Student: The target is an LprI-like lysozyme inhibitor N-terminal domain-containing protein from Enterobacterales: MPAAYNCLSAQKDASSKKLDTLIAETVKRIKANNVGPFNGKEDSPETAGDVYSRRFLDAQKKWKAYRDELCLSVATELDEDSYDYQPYIDQCQINLNRNHANEIAQMGLPPAN

The starting design is an 85-residue minibinder: GLSDKEFSNAFYFVARTAKALRKAGKDSITKAQIKTTFEEIGLGDKFDEFIASVTLGEDEEGNEVLDLNDFSESMTALLLELNNQ

This is the structural model for those sequences.
């Protein structure tokens, strides 16, 4: 890989790690701010935070599948053995990771205690 | 400097330009086509600097040319530099 494309690949990896860190921090915030029983039922085996965090993580898994498919579709403009193929995917993933991190940040959750 | 959005737009424009030339059976881009690329991405003032930084060859018609892989890599390097300013 040429040096510039290695730098772009590193930027893509960094964007993925930053998103994963944000997801993990968001789970902590969800649980810290939703300690009561799910649906207010005192005998519930789960807190509202347990259910919310599980649904949030499932949504992140589905979004990552969406990101991967969308960026693969974008790369169809290039032959798969093209010198530019992987950088084309990497920039798409960088853009989507950054946008999705902003979506998560806008959920308005208070800080974890 | 170059914002993340400006970087992305310029990066994709360069990649599409290279793809179009490969589809036309070319393995190189002419100096004139490089100049047009710089104008289209709004970086016309960086064209002379870019040309000074690369080694041009010559095609069968006598035009100064740059290999398409070198074009893509060198443009990405310039865009990364501008994005980091």
């Amino acid at each position: 890989m040429p040096a510039a494309y290695n730098c772009l690949s590193a930027q893509k990896d960094a964007s993925s790690k930053k998103l994963d860190t944000l997801i993990a921090e968001t789970v902590k915030r969800i649980k810290a701010n939703n300690v009561g029983p799910f649906n207010g039922k005192e005998d519930s085996p789960e807190t509202a935070g347990d259910v919310y965090s599980r649904r949030f993580l499932d949504a992140q898994k589905k979004w990552k599948a969406y990101r991967d498919e969308l960026c693969l579709s974008v790369a169809t403009e290039l032959d798969e053995d093209s010198y530019d193929y992987q950088p084309y995917i990497d920039q798409c993933q960088i853009n989507l990771n950054r946008n999705h991190a902003n979506e998560i940040a806008q959920m308005g959750l208070p800080p974890a205690n | 400097g170059l914002s993340d959005k400006e970087f992305s737009n310029a990066f994709y424009f360069v990649a599409r330009t290279a793809k179009a030339l490969r589809k036309a059976g070319k393995d190189s881009i002419t100096k004139a086509q490089i100049k047009t690329t710089f104008e289209e991405i709004g970086l016309g003032d960086k064209f002379d600097e870019f040309i000074a930084s690369v080694t041009l060859g010559e095609d069968e018609e006598g035009n100064e040319v740059l290999d398409l892989n070198d074009f893509s890599e060198s443009m990405t390097a310039l865009l990364l530099e501008l994005n980091n300013q």

How does it sit?

Tutor: The structures and binding changes here are computed predictions, not observations. Binder helix 1 lies against target Leu8, Pro87, Tyr88 and Gln91, with salt bridges to target Glu77, Asp84 and Arg98. Helix 4 meets the target's N-terminal stretch, Tyr83 and Asp84. Each candidate is compared with the baseline, the best design so far.

Student: Binder Ala18, in helix 1, just grazes target Asp84. Which way does affinity move with Ala18Gly?

Tutor: It is predicted to stay put. Glycine makes no lasting contact, and binder Arg22 loses its salt bridge to target Asp84 while binder Lys19 gains one to target Asp79. These shifts may offset each other. Ala18 stays.

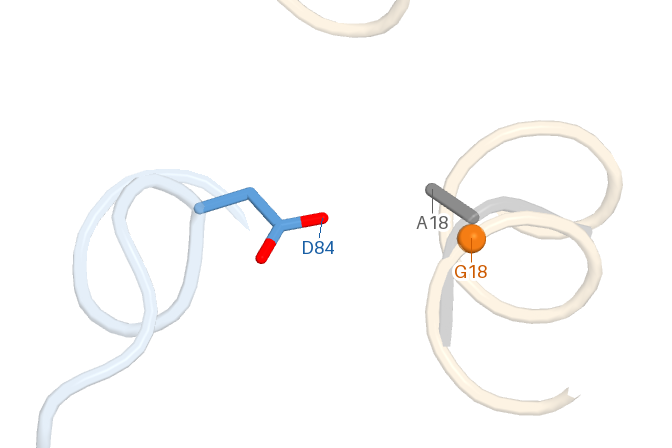
Ala18Gly beside target Asp84, with the old side chain gray, the new orange and target residues blue. Here and below, any dashes link polar atoms that lie close in one sampled model; some don't hold up in repeat predictions, and the text doesn't count them.

Student: Binder Glu73, in helix 4, touches target Pro2 and Ala4 and hydrogen-bonds to the latter's backbone. Is binding worse after Glu73Phe?

Tutor: No, predicted binding is about the same, so Glu73 remains. The ring touches both residues without the hydrogen bond, so nonpolar packing perhaps compensates.

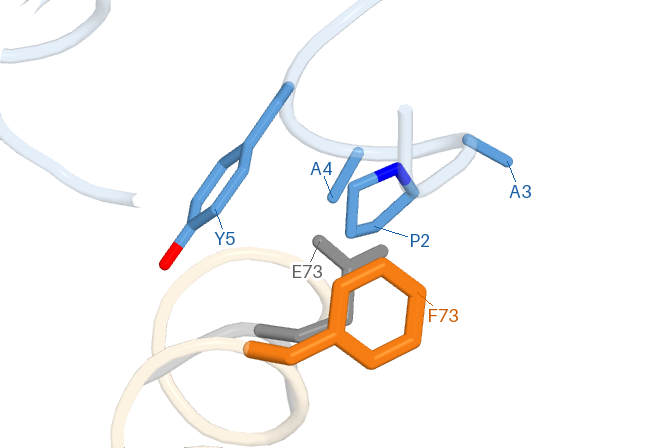
Glu73Phe beside target Pro2, Ala3, Ala4 and Tyr5.

Student: Binder Ser74, next door, has no lasting target contact. If I order Ser74Phe, should I expect better or worse binding?

Tutor: Better; predicted binding improves, and this becomes the baseline. Phenylalanine shows no lasting contact in this candidate either, so the contacts leave the gain unexplained.

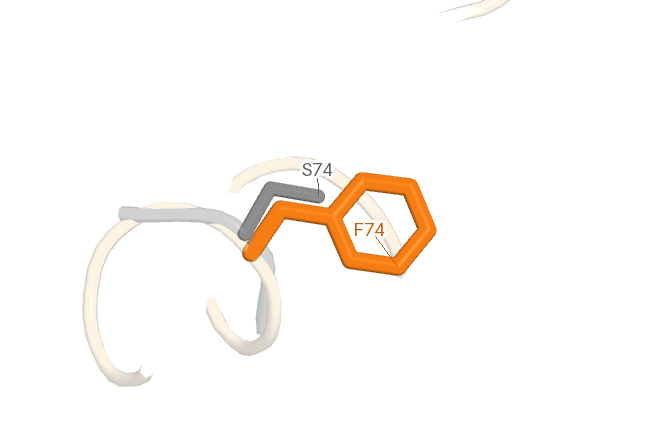
Ser74Phe, with no target residue near enough to draw.

Student: Binder Ser72, also in helix 4, brushes target Tyr5 and Asp84. Is Ser72Phe positive, negative or null for affinity?

Tutor: Null, by prediction, so serine stays. The ring rests against target Tyr83, Asp84 and Pro87, but binder Asp4 and Thr76 lose their packing against target Arg98 and Tyr5, respectively. It seems to trade one set of contacts for another.

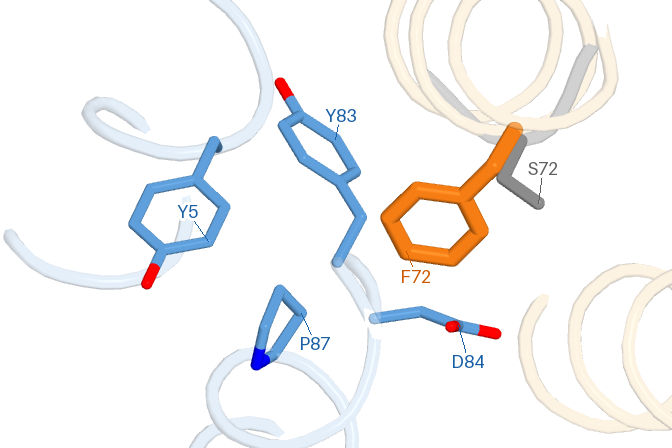
Ser72Phe among target Tyr5, Tyr83, Asp84 and Pro87.

Student: In helix 1, binder Tyr12 lies against target Tyr88 and Gln91 and hydrogen-bonds to the backbone of target Cys92. Binder Asp70, in helix 4, has no regular partner on the target. Where does Tyr12Phe+Asp70Glu take affinity?

Tutor: Upward, in the prediction, and both mutations enter the baseline. Phe12 keeps the ring contacts and packs against target Cys92, while Glu70 remains unengaged. The hydroxyl appears dispensable, perhaps because its bond barely repays the cost of shedding water, but neither mutation can be credited alone.

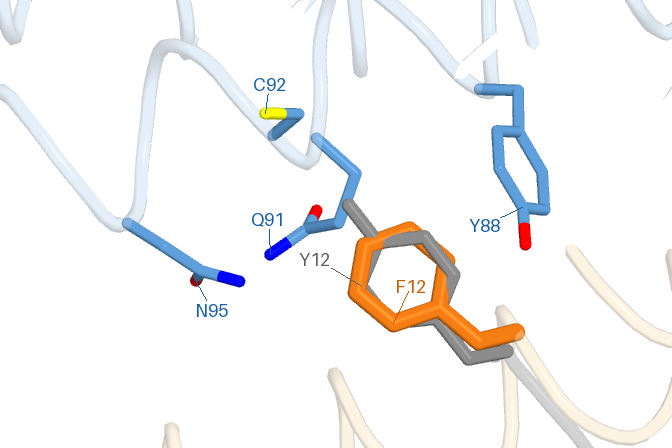
Tyr12Phe beside target Tyr88, Gln91, Cys92 and Asn95.

Student: Further along helix 1, binder Ala15 touches target Tyr88, and binder Lys19 touches target Leu78 and pairs with target Asp79. Is Ala15His+Lys19Tyr a worse binder than the baseline?

Tutor: Yes, it is predicted to bind worse, and the pair is dropped. His15 reaches target Tyr5, Asp84 and Tyr88. Tyr19 loses the salt bridge but touches target Glu77 and Leu78, hydrogen-bonding to the former's backbone. Enclosing a rigid, polar histidine might cost more than the added contacts return, though either mutation could be responsible.

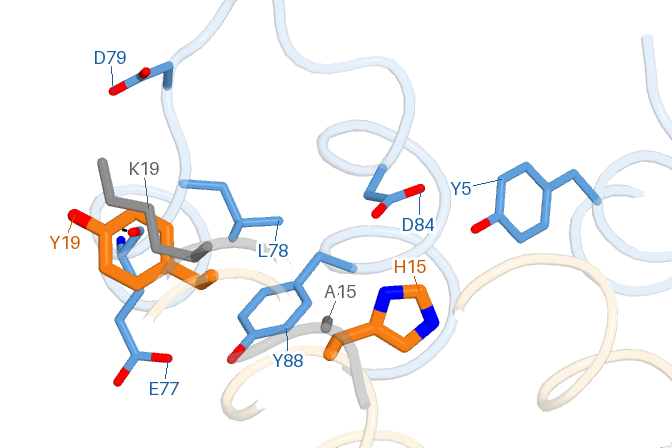
Ala15His+Lys19Tyr with target Tyr5, Glu77, Leu78, Asp79, Asp84 and Tyr88.

Student: That leaves binder Ala15 against target Tyr88. Would Ala15Arg bind better or worse?

Tutor: Far worse; predicted binding drops sharply, and the mutation is discarded. No reliable bound arrangement emerges, so there are no contacts to interpret. Possibly the site cannot accommodate a bulky, charged group, even with target Asp84 nearby.

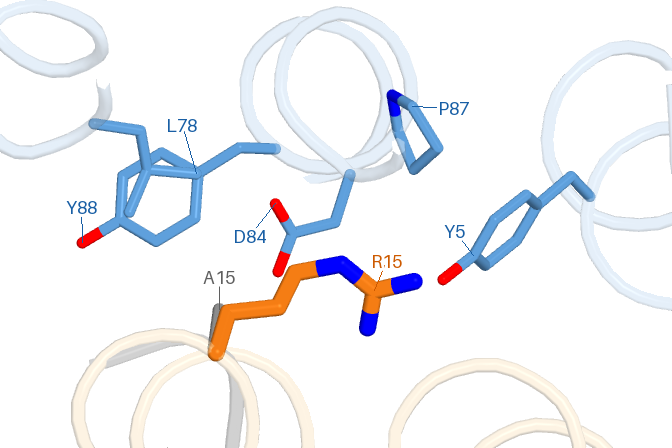
Ala15Arg laid onto the earlier design's pose, near target Tyr5, Leu78, Asp84, Pro87 and Tyr88.

Student: How would you rate Ala15Met, replacing the same small contact with target Tyr88?

Tutor: Positive for predicted affinity, and it joins the baseline. Met15 touches target Tyr5, Asp84 and Tyr88, and binder Ser72 gains hydrogen bonds to the first two, although contacts with target Cys92 and Asp79 lapse. Histidine reaches the same residues, so the advantage probably lies in a flexible, nonpolar chain that molds itself between the tyrosines.

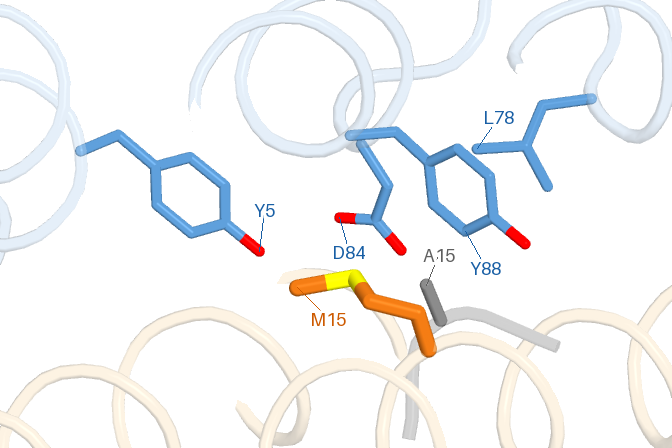
Ala15Met among target Tyr5, Leu78, Asp84 and Tyr88.

Student: Binder Phe12 now rests on target Tyr88 and Gln91. Which direction does affinity take with Phe12Leu?

Tutor: Downward, as modelled, so Phe12 stays. Leucine retains target Tyr88 but loses target Gln91. Being hydrophobic seems insufficient here, since the broader rings of tyrosine and phenylalanine both span the two partners.

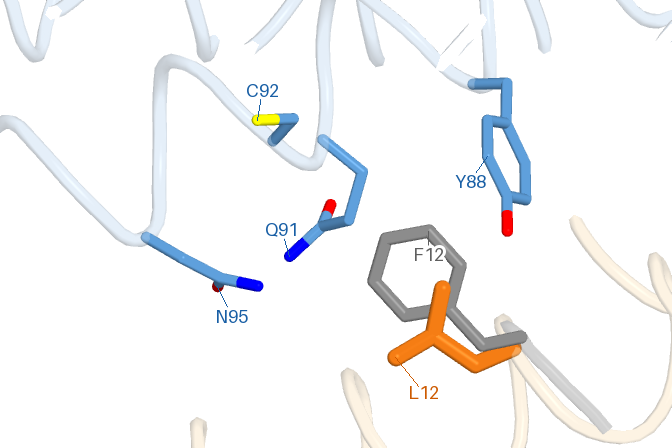
Phe12Leu beside target Tyr88, Gln91, Cys92 and Asn95.

Student: Binder Thr76, in helix 4, sits against target Ala4 and Tyr5. Does Thr76Lys weaken binding?

Tutor: Yes, predicted binding is far worse, and threonine is kept. The candidate cannot be placed on the target with any certainty. A long, charged chain plausibly crowds a close-fitting, largely nonpolar spot.

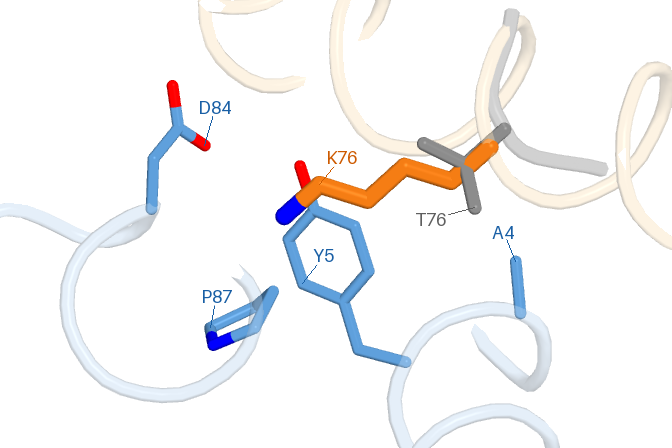
Thr76Lys laid onto the earlier design's pose, near target Ala4, Tyr5, Asp84 and Pro87.

Student: Binder Phe7, in helix 1, leans on target Leu8 and Gln91. Suppose I order Phe7Gln: better or worse?

Tutor: Neither; expected binding is about the same, and Phe7 stays. Glutamine hydrogen-bonds to target Gln91, while binder Leu80 swaps its contact with target Ala4 for target Leu8. Together these may make up for the missing ring.

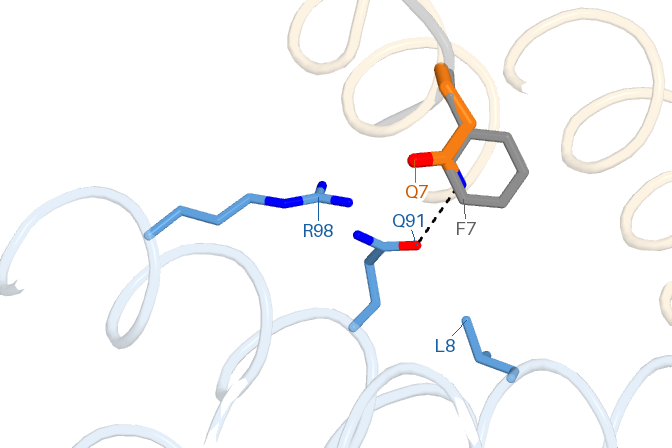
Phe7Gln beside target Leu8, Gln91 and Arg98.

Student: Binder Met15 contacts target Tyr5, Asp84 and Tyr88, whereas binder Asp67, in strand 3, has no persistent contact. How does Met15Ala+Asp67Asn rate?

Tutor: Negative for computed affinity, so neither is adopted. Ala15 reaches only target Tyr88, and binder Ser72 and Glu73 lose hydrogen bonds to target Tyr5 and Ala4, respectively. Given the result for Ala15Met alone, removing methionine is the likely cause, though Asp67Asn may contribute.

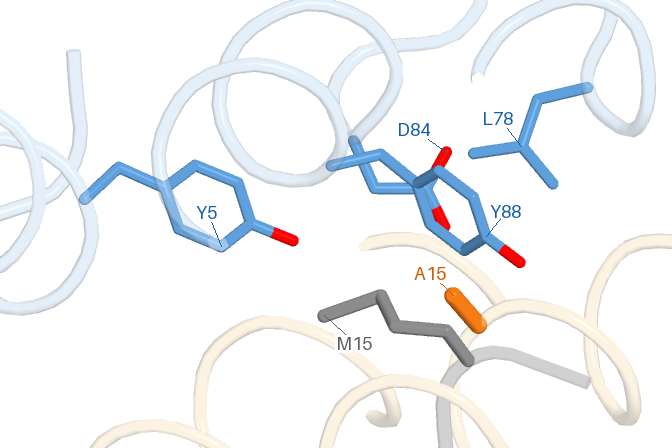
Met15Ala among target Tyr5, Leu78, Asp84 and Tyr88.

Student: Binder Glu60 lies in a loop, without sustained target contact. Where does affinity go with Glu60Asp?

Tutor: Nowhere, according to the prediction, and the baseline stands. Aspartate is equally unengaged, so shortening the chain while keeping its charge probably changes little for the target.

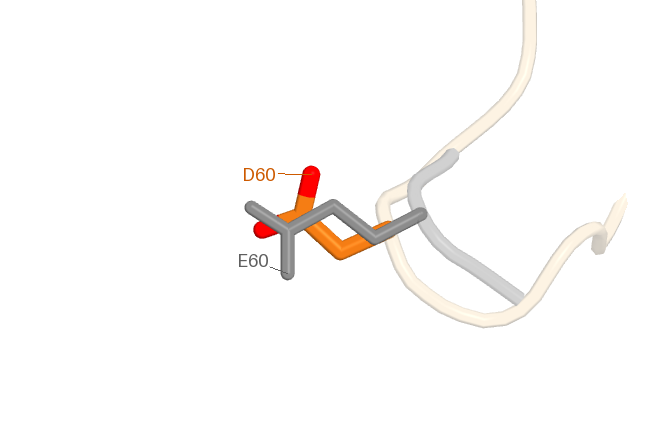
Glu60Asp, with no target residue within drawing range.

Student: In helix 4, binder Asn69 touches target Tyr83, and binder Leu80 touches target Ala4 and Cys7. Is binding worse after Asn69Leu+Leu80Val?

Tutor: Yes, far worse in the prediction, so both are set aside. Leu69 still meets target Tyr83, but Val80 only skims target Cys7. Binder Glu73 also lets go of target Ala4, and binder Ser72 loses its bond to target Tyr5. Valine's shorter reach might unsettle the helix's fit, but the two mutations' effects cannot be separated.

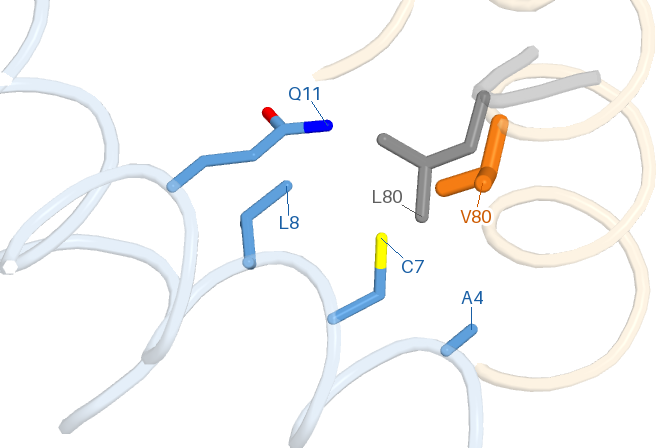
Leu80Val beside target Ala4, Cys7, Leu8 and Gln11.

Student: Binder Asn69 remains against target Tyr83, then. Should I expect better or worse binding from Asn69Asp?

Tutor: Far worse; modelled binding falls steeply, so asparagine stays. Aspartate keeps that contact but puts a negative charge near target Asp84. Since the shape hardly changes, repulsion is the likely explanation.

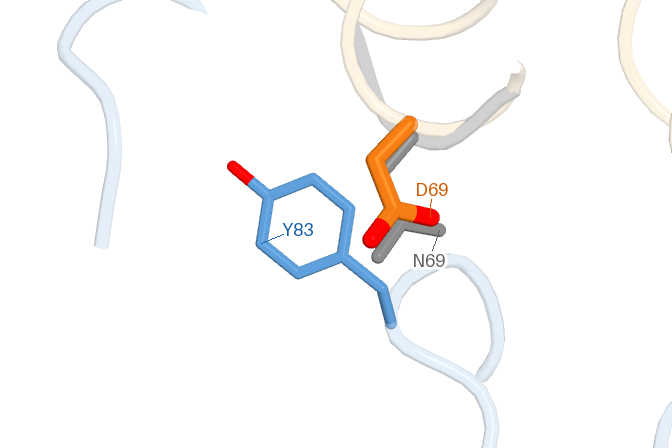
Asn69Asp beside target Tyr83.

Student: Binder Glu73 now touches target Pro2, Ala4, Tyr5 and Tyr83, hydrogen-bonding to that Tyr83 and to the target backbone at Ala4 and Tyr5. What is your rating for Glu73Lys?

Tutor: Strongly negative for predicted affinity, and Glu73 is retained. Lysine touches just target Met1 and Tyr5, and cannot accept those hydrogen bonds. Yet phenylalanine, also unable to accept them, is tolerated in the starting design. So positive charge near the target's backbone NH groups may be part of the problem.

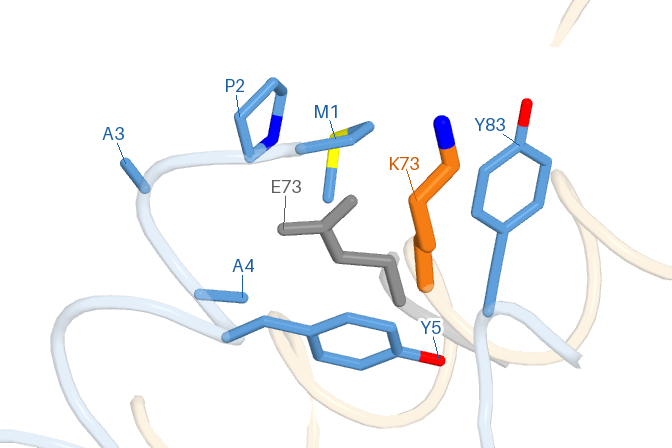
Glu73Lys with target Met1, Pro2, Ala3, Ala4, Tyr5 and Tyr83.

Student: Binder Lys19 lies along target Glu77 and Leu78. Which way does Lys19Ile move affinity?

Tutor: Predicted affinity holds about level, so lysine stays. Isoleucine keeps the contact with target Leu78, and binder Lys23 gains a salt bridge to target Glu77, while binder Glu73 loses some contacts with target Ala4 and Tyr5. A charge at binder position 19 appears optional.

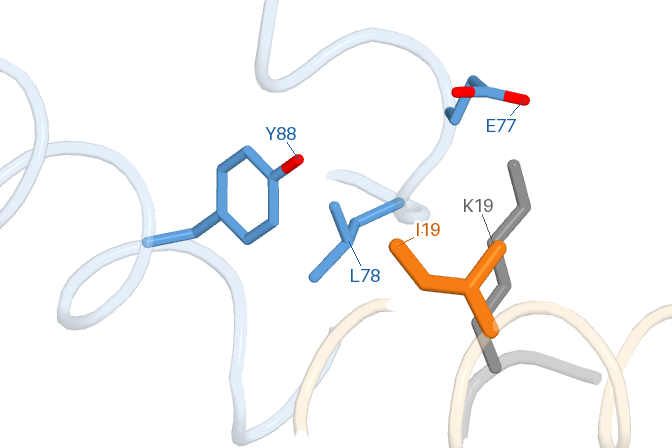
Lys19Ile beside target Glu77, Leu78 and Tyr88.

Student: Which design comes out best overall?

Tutor: The one carrying Tyr12Phe+Ala15Met+Asp70Glu+Ser74Phe, which has a confidently modelled interface and is predicted to bind far better than the start: GLSDKEFSNAFFFVMRTAKALRKAGKDSITKAQIKTTFEEIGLGDKFDEFIASVTLGEDEEGNEVLDLNEFSEFMTALLLELNNQ

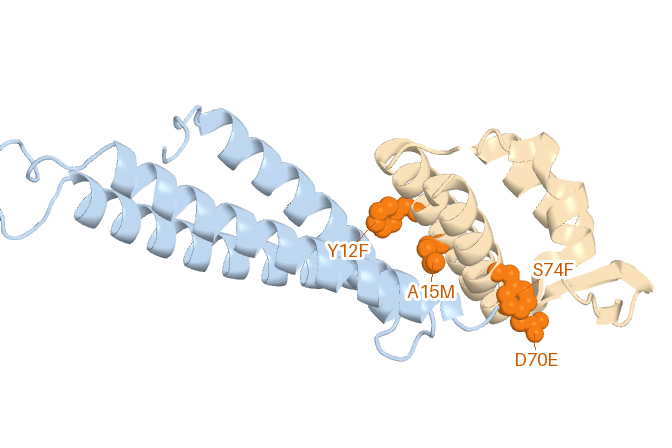
The final complex, with the target pale blue, the binder pale orange and side chains that differ from the start as orange spheres.

Student: What does this target want from a binder?

Tutor: On binder helix 1, the predictions favor an aromatic ring at 12, spanning target Tyr88 and Gln91, and flexible, nonpolar methionine at 15, between target Tyr5 and Tyr88. Binder Phe11 and the salt bridges from Asp4, Arg16 and Arg22 also line the interface, though no candidate mutates them. Binder positions 7, 18 and 19 look more forgiving.

On helix 4, they favor neutral asparagine at 69, compact threonine at 76 and, less certainly, leucine's reach at 80. Glutamate suits 73 as a hydrogen-bond acceptor. Phenylalanine is favored at 74, where it touches target Met1 in the final complex, though the reason for its benefit is unclear. The predictions argue against trimming binder position 12 to leucine and, most strongly, against a negative charge at 69 or long, positively charged side chains at 15, 73 and 76.